# Side-chain recognition between a minibinder and FlgN

The target was the flagellar protein FlgN from Lachnospiraceae.

Target sequence: MNEELLLEILKQYRKQYNHVNEISRITRELETALQRNDTVSVQLLLGMRGEEMAEADGCRKNIRILSENVQEEDRERMERLLCAEPEVIRMEEGLTRQESSFLNQISDMHQKIKGILKAVVEVDKVLSKRLAGEKSYYVS

Starting binder sequence: MSPEEAEARRQRALFVKNSARLILEIKLSRSGMSKKEKKKALKKIFKELTKGDDPDDEDLKEAKEEALEEVQ

The predicted pose of the binder on its target:
Amino acid sequence: MNEELLLEILKQYRKQYNHVNEISRITRELETALQRNDTVSVQLLLGMRGEEMAEADGCRKNIRILSENVQEEDRERMERLLCAEPEVIRMEEGLTRQESSFLNQISDMHQKIKGILKAVVEVDKVLSKRLAGEKSYYVS
Amino acid sequence: MSPEEAEARRQRALFVKNSARLILEIKLSRSGMSKKEKKKALKKIFKELTKGDDPDDEDLKEAKEEALEEVQ
């Protein structure tokens, strides 16, 4: 594995993390706008969240491209270690200190991103029911 | 259908598509998926999000088709 490659992947995870934080912020604004029946703001906020999601998706795609830019002999190792649990990274033989450091930071970013997105989805479940309101109430 | 009802229906479809993409992102963050697996997961997510909705809602049908076409 290449330390410069791991750093580039880490940079993409950091970018993704920033976009996911924006998604979280926008979701809180959506909750408020829906509560006050501000349909103009809801439409704008959904557009803004969609843009942040597209940026986050771009980061994920870039990470895939970067992770595939390894020599054949490193492919299985990259697949095993990228976003692996810290225990797995620690037990891997032959990693330099810097490789271990980047992989641990990548794993940490990945977990934070997943946590934020999971929380956003739980909020969305509540918002979905609110939007389904009277329109869905009588469908049986 | 009133203009207000049409607007609400379009807004819901936009929200459902937006939310389905977020739910899929969680699945992608946990494990890799093939294009086929992503589409299957997205269909299941749409089914769950639209349980209780009118099955003939054209805005929801269009949102689902758009989301599936955007899968890579």
């Amino acid at each position: 594995m290449n330390e410069e490659l791991l750093l580039e992947i880490l940079k993409q995870y950091r970018k993704q993390y920033n976009h996911v934080n924006e998604i979280s912020r926008i979701t809180r604004e959506l909750e408020t706008a829906l509560q006050r029946n501000d349909t103009v703001s809801v439409q704008l906020l959904l557009g803004m969240r969609g843009e942040e999601m597209a940026e986050a998706d771009g980061c994920r795609k870039n990470i895939r491209i970067l992770s595939e830019n390894v020599q054949e002999e490193d492919r299985e190792r990259m697949e095993r270690l990228l976003c692996a649990e810290p225990e797995v990274i620690r037990m891997e033989e032959g990693l330099t200190r810097q490789e271990s450091s980047f992989l641990n930071q990548i794993s940490d970013m990945h977990q934070k991103i997943k946590g934020i997105l999971k929380a956003v989805v739980e909020v969305d479940k509540v918002l979905s029911k609110r939007l389904a309101g009277e329109k869905s109430y009588y469908v049986s | 259908m009133s203009p207000e009802e049409a607007e609400a229906r379009r807004q819901r479809a936009l929200f459902v598509k937006n939310s389905a993409r977020l739910i899929l992102e969680i699945k992608l963050s946990r494990s890799g998926m093939s294009k086929k697996e992503k589409k299957k997961a997205l269909k299941k997510i749409f089914k769950e999000l639209t349980k209780g909705d009118d099955p003939d809602d054209e805005d929801l049908k269009e949102a689902k088709e758009e989301a599936l076409e955007e899968v890579q």

All structures and changes in binding were predicted by computation, and none was confirmed by measurement.

## The charged and polar contacts of the first helix

The first candidate carried R30->E, replacing a binder arginine that lay near the like-charged K118 of the target. Predicted target engagement improved, and the candidate became the parent, the design on which further mutations were made. The glutamate only grazed K118, while binder L22 gained contact with target V121. Relief of repulsion was a likelier explanation than a strong new attraction.

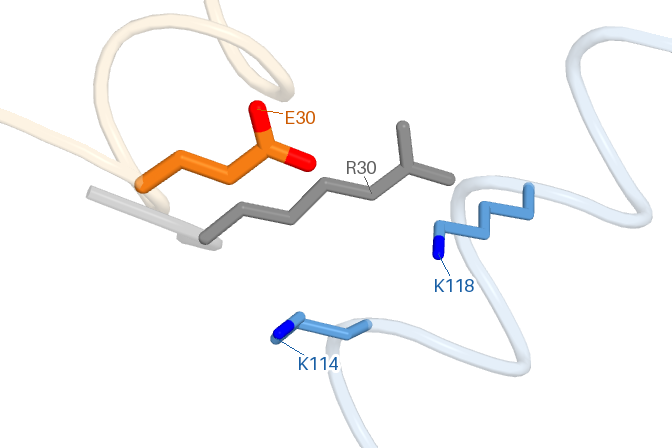
R30->E beside target K114 and K118, with the old side chain in gray, the new one in orange and target residues in blue. The close-ups each come from a single predicted structure, whose polar contacts are dashed; the text counts only contacts that most of the models share.

E25->K reversed the charge of a binder glutamate close to target D57. The result was likely a far poorer binder than the parent and was set aside. No reliable bound arrangement emerged, so the cause remained uncertain. Lysine might have complemented D57, but target R60 also bordered this site and may have repelled it.

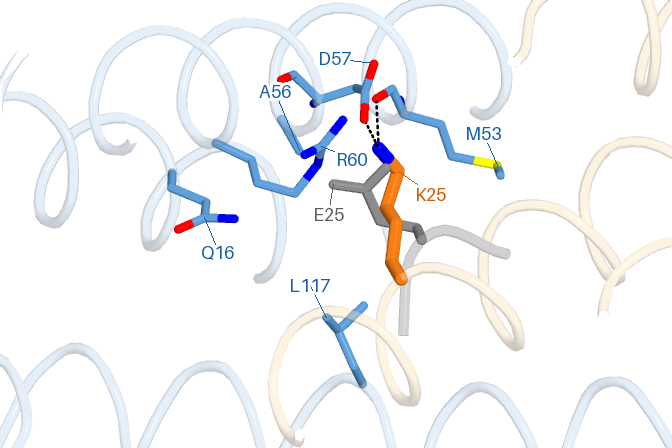
E25->K with target M53, A56, D57 and R60.

Q11->Y placed an aromatic ring where the binder's glutamine had rested against target V42. Had it been adopted, the target would be expected to be held far more weakly. The binder could not be placed with confidence, which left no contacts to interpret. The ring may have been too bulky for the site.

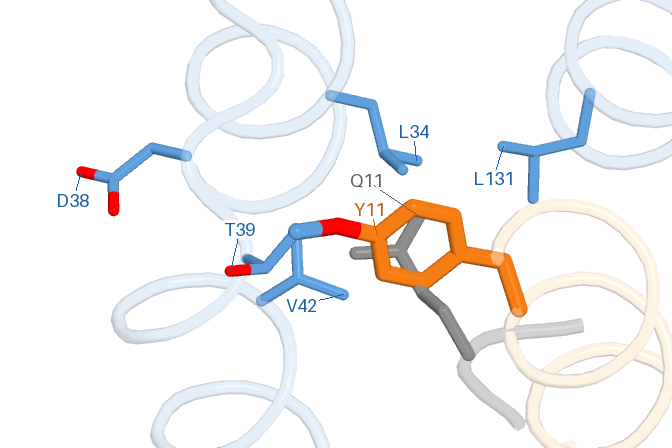
Q11->Y with target T39, V42 and L131.

N18->E altered a binder asparagine that lay against target L46 and hydrogen-bonded to its backbone and to target R49. Relative to the parent, the mutation was predicted to disfavor complex formation strongly, and it was dropped. The binder settled in a different pose, with E18 against target M53 and near the like-charged D57. A glutamate side chain cannot donate a hydrogen bond as an amide does, which probably cost the binder an anchor.

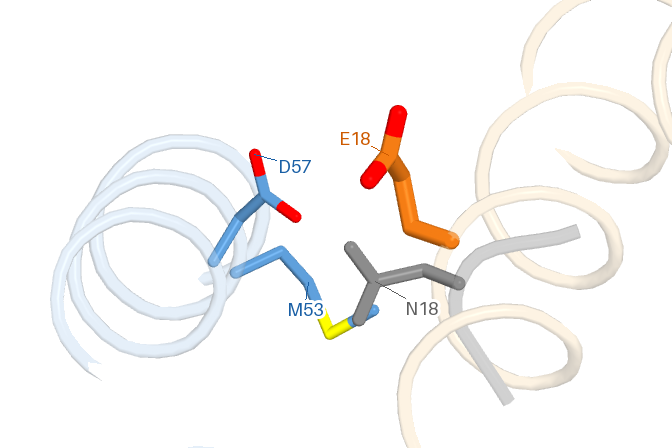
N18->E near target M53 and D57, with the parent overlaid on the new pose.

## The surface around target M53

E25->L removed the binder's negative charge beside target D57. The computed consequence was strengthened binding, and this candidate became the parent. Leucine nestled against target M53, A56 and D57. Elsewhere, binder R21 reached target G50, and binder I23 lost touch with target V121. Taken with the lysine result, this suggested that the site rewarded nonpolar packing over either charge.

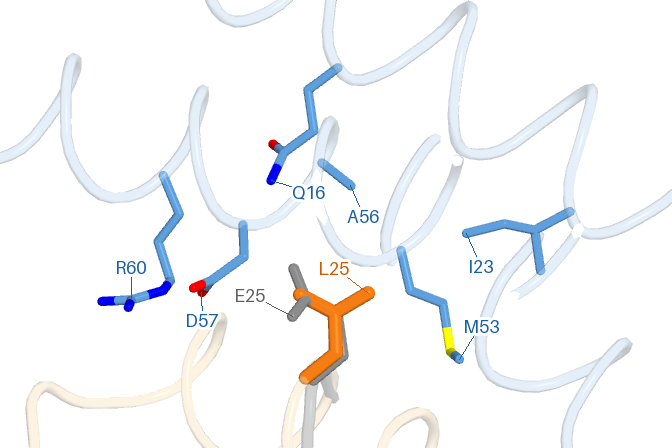
E25->L among target M53, A56, D57 and R60.

L22->H changed a binder leucine seated among target M53, V120, V121 and D124. Modelled engagement fell sharply, and the parent was retained. Histidine still met M53, V120 and V121 and formed a hydrogen bond to the backbone of target L117. That bond apparently did not repay the cost of moving a polar ring out of water into largely hydrophobic surroundings.

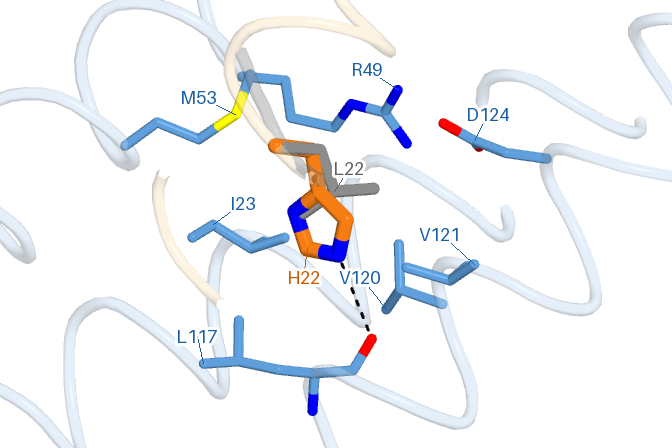
L22->H among target M53, L117, V120, V121 and D124.

## The rim near target T39 and S128

E7->L replaced a glutamate early in the binder's first helix that leaned on target T39. The candidate was predicted to bind on par with the parent and was not carried forward. Leucine made the same contact, suggesting that this edge was fairly indifferent to charge.

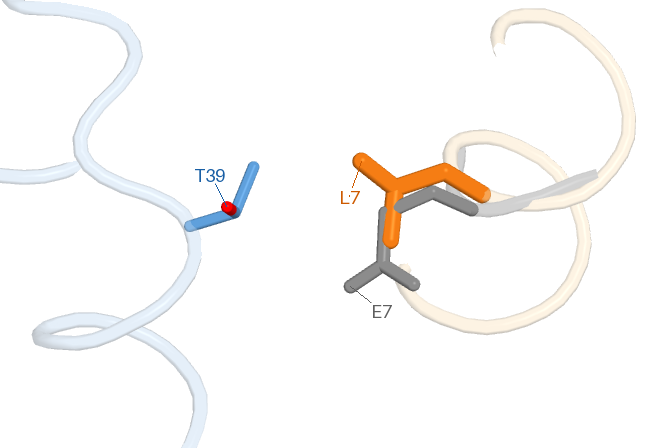
E7->L beside target T39.

L49->V shortened a residue in the binder's second helix that only brushed target S128. With this mutation, the target was expected to be held about as tightly, so the parent stood. Valine was equally marginal to the interface, where there was probably little to gain or lose.

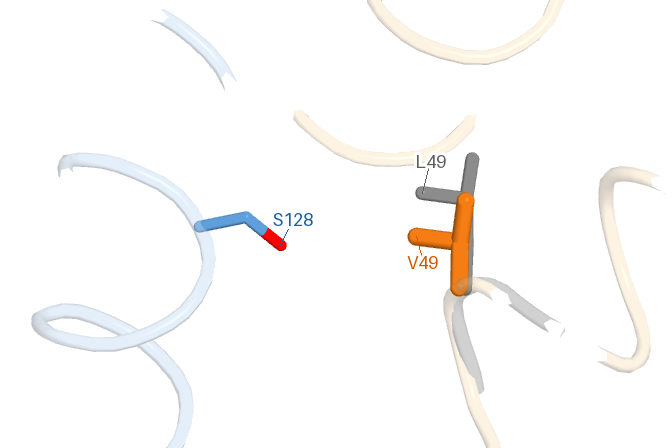
L49->V beside target S128.

## The target helices bearing G50 and L117

N18->H exchanged the binder asparagine that bridged the target's L46 backbone and R49. Compared with the parent, it seemed in the model to disfavor the complex greatly, and it was discarded. Histidine kept the packing and backbone bond with L46 but lost the bond to R49, and binder R21 no longer lay against target G50. Both replacements at position 18 pointed to a need for asparagine's compact amide, which can donate and accept hydrogen bonds at once.

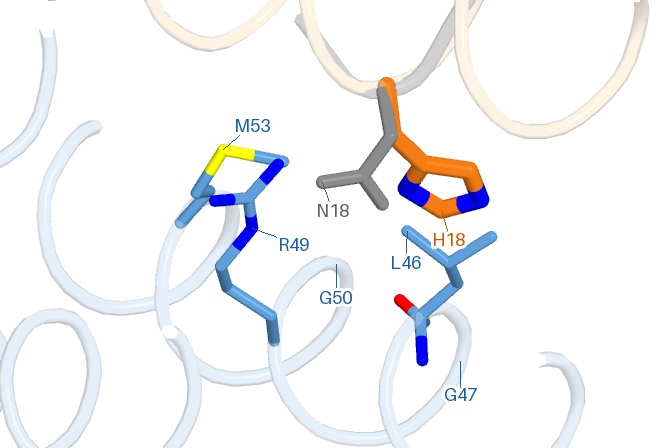
N18->H with target L46, R49 and G50.

S29->W enlarged a binder serine that made only glancing contact with target R60 and H110. The predicted consequence was weakened binding, and serine stayed. Tryptophan spread across target H110, I113, K114 and L117 and hydrogen-bonded to target Q16. These added contacts did not explain the decline, although fitting so large a ring may have introduced strain.

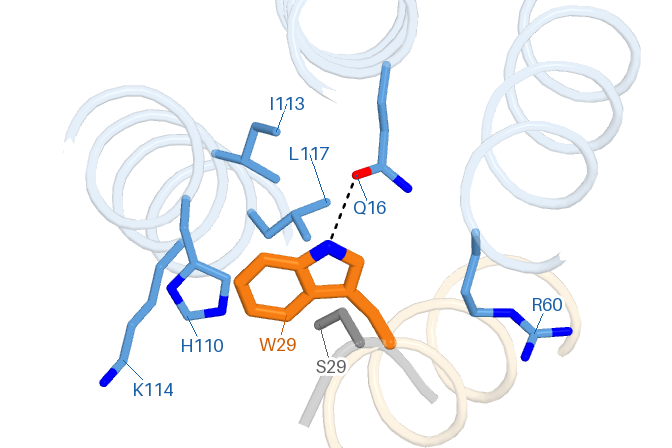
S29->W with target Q16, H110, I113, K114 and L117.

R21->V removed a binder arginine that lay along target G50 and M53 and hydrogen-bonded to the G50 backbone. Computed engagement was greatly reduced, and the mutation was rejected. Valine reached only M53, and binder L22 lost its contact with target D124. The short, branched side chain presumably could replace neither arginine's reach nor its polar tip, and valine is also less at home in a helix.

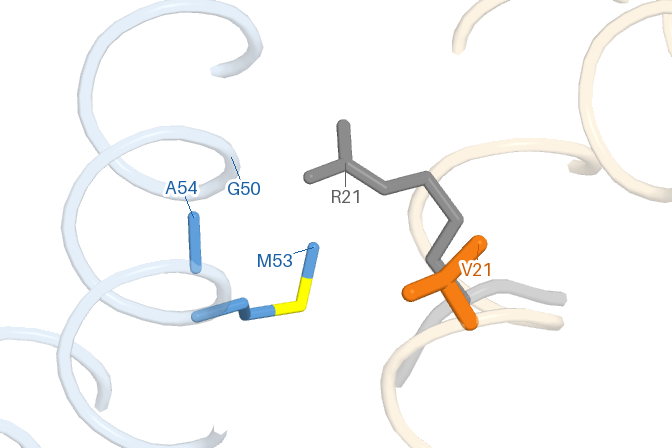
R21->V with target G50, M53 and A54.

I26->E introduced a charge where the binder's isoleucine had touched target L117 and V121. The candidate was predicted to be a better binder and became the parent. Glutamate kept those contacts, while binder I23 regained target V121 and binder L25 reached target L117. Binder L14 lost contact with target Q43. The gain may have come from this adjusted packing or from attraction to nearby target lysines, although E26 formed no salt bridge.

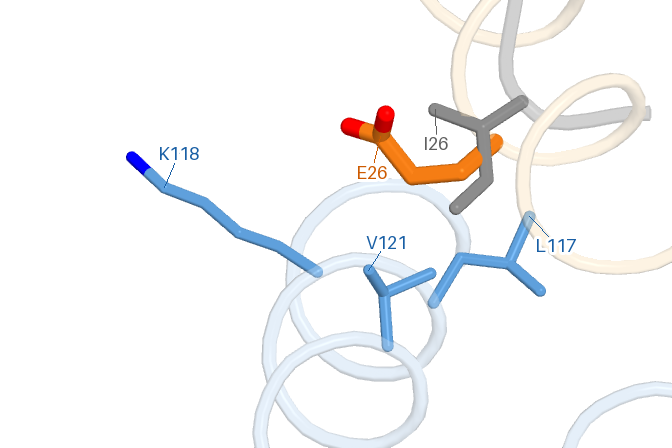
I26->E with target L117, K118 and V121.

I23->V trimmed a binder isoleucine that rested on target V121. Were it adopted, the predicted hold on the target would be about the same, so the parent was kept. Valine still touched V121, implying that isoleucine's extra carbon contributed little.

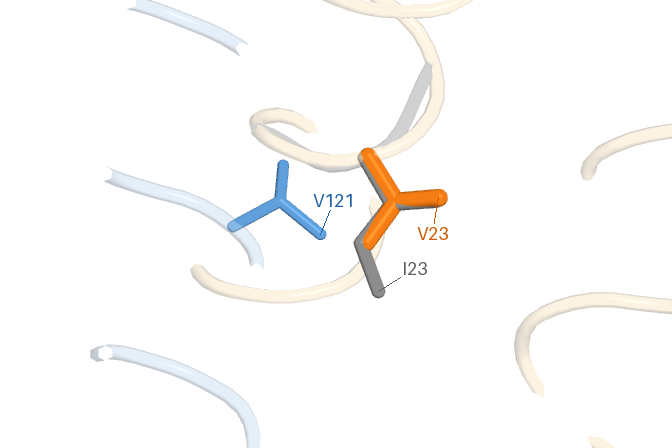
I23->V beside target V121.

L22->E put a carboxylate in place of the binder leucine that contacted target M53, V120, V121 and D124. Relative to the parent, complex formation was computed to be far less favorable, and leucine remained. The binder adopted another pose, in which E22 hydrogen-bonded to target H110. As with histidine, the likely difficulty was burying a polar group on a hydrophobic patch.

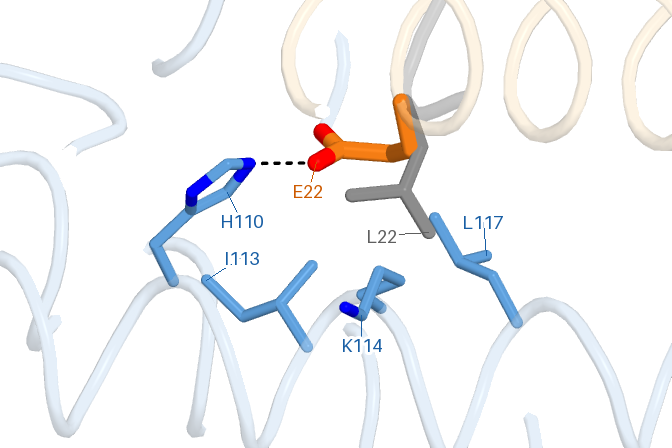
L22->E near target H110, I113, K114 and L117, with the parent overlaid on the new pose.

## The flanks at target V42 and K114

Q11->W substituted an indole for the binder glutamine lying against target V42. The modelled consequence was greatly weakened binding, and the candidate was set aside. The pose changed, bringing tryptophan against target L46. Together with the tyrosine result, this suggested that the original arrangement had no room for a large aromatic group here.

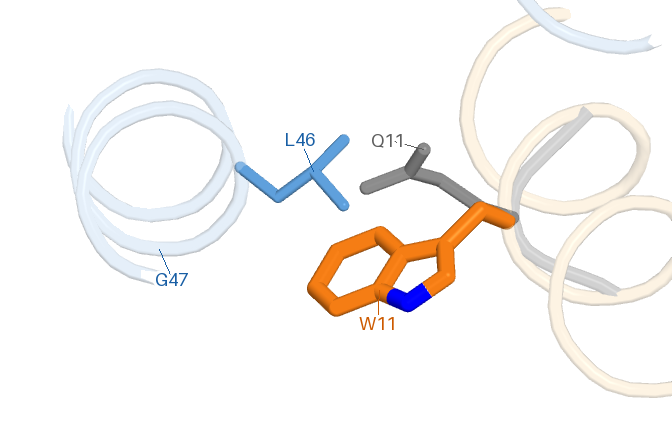
Q11->W near target L46 and G47, with the parent overlaid on the new pose.

E30->R restored the binder's original arginine in place of a glutamate that by now formed a salt bridge with target K114. Predicted engagement was comparable to that of the parent, which was retained. Arginine sat near the like-charged K114 and K118 of the target, so the contacts did not account for the tie. Possibly binder E26, absent when position 30 was first changed, now offset some of the repulsion.

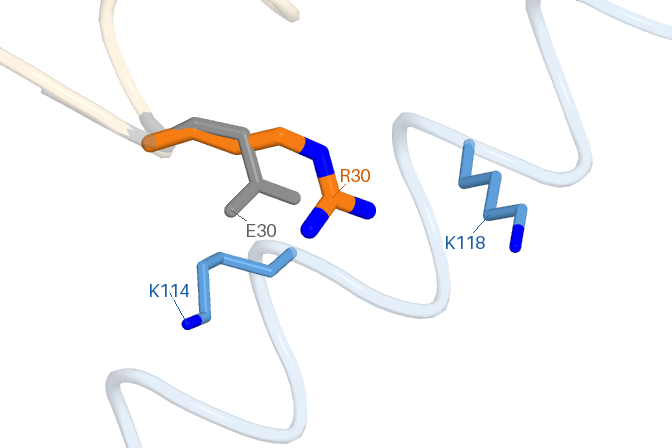
E30->R beside target K114 and K118.

## The interface as a whole

The best design carried E25->L + I26->E + R30->E. It was predicted to bind far better than the starting design, and its interface was modelled with confidence.

Final binder sequence: MSPEEAEARRQRALFVKNSARLILLEKLSESGMSKKEKKKALKKIFKELTKGDDPDDEDLKEAKEEALEEVQ

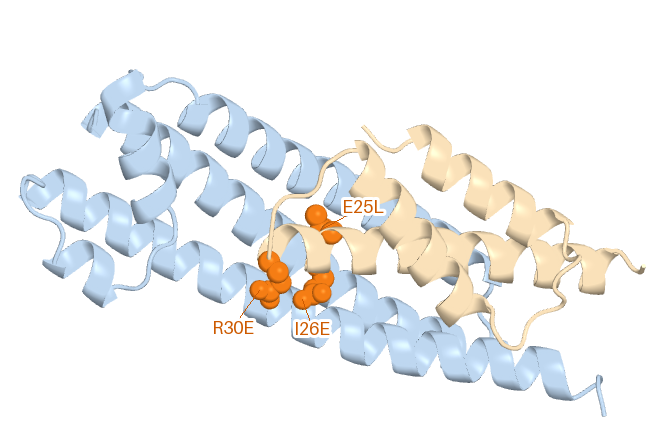
The final complex, with the target in pale blue, the binder in pale orange and the side chains that differ from the start as orange spheres.

The predictions favored a binder that engaged FlgN mainly through its first helix. Leucine suited binder positions 22 and 25, which together covered target M53, A56, L117, V120 and V121. Beside them, binder N18 supplied a compact amide for the target's L46 backbone and R49, and binder R21 supplied a long hydrogen-bond donor for the target's G50 backbone. Binder R12, F15 and S19 met the target helix running from D124 to A132, but their preferences were not tested.

Near the target's lysines, the predictions favored glutamate at binder position 26 and, less consistently, at 30. Binder positions 7, 23 and 49 tolerated the mutations tried without benefit. The changes to avoid, by these predictions, were large aromatic rings in place of binder Q11 or S29, polar groups at 22, a charge at 25 (lysine especially), and loss of the hydrogen-bonding side chains of N18 and R21.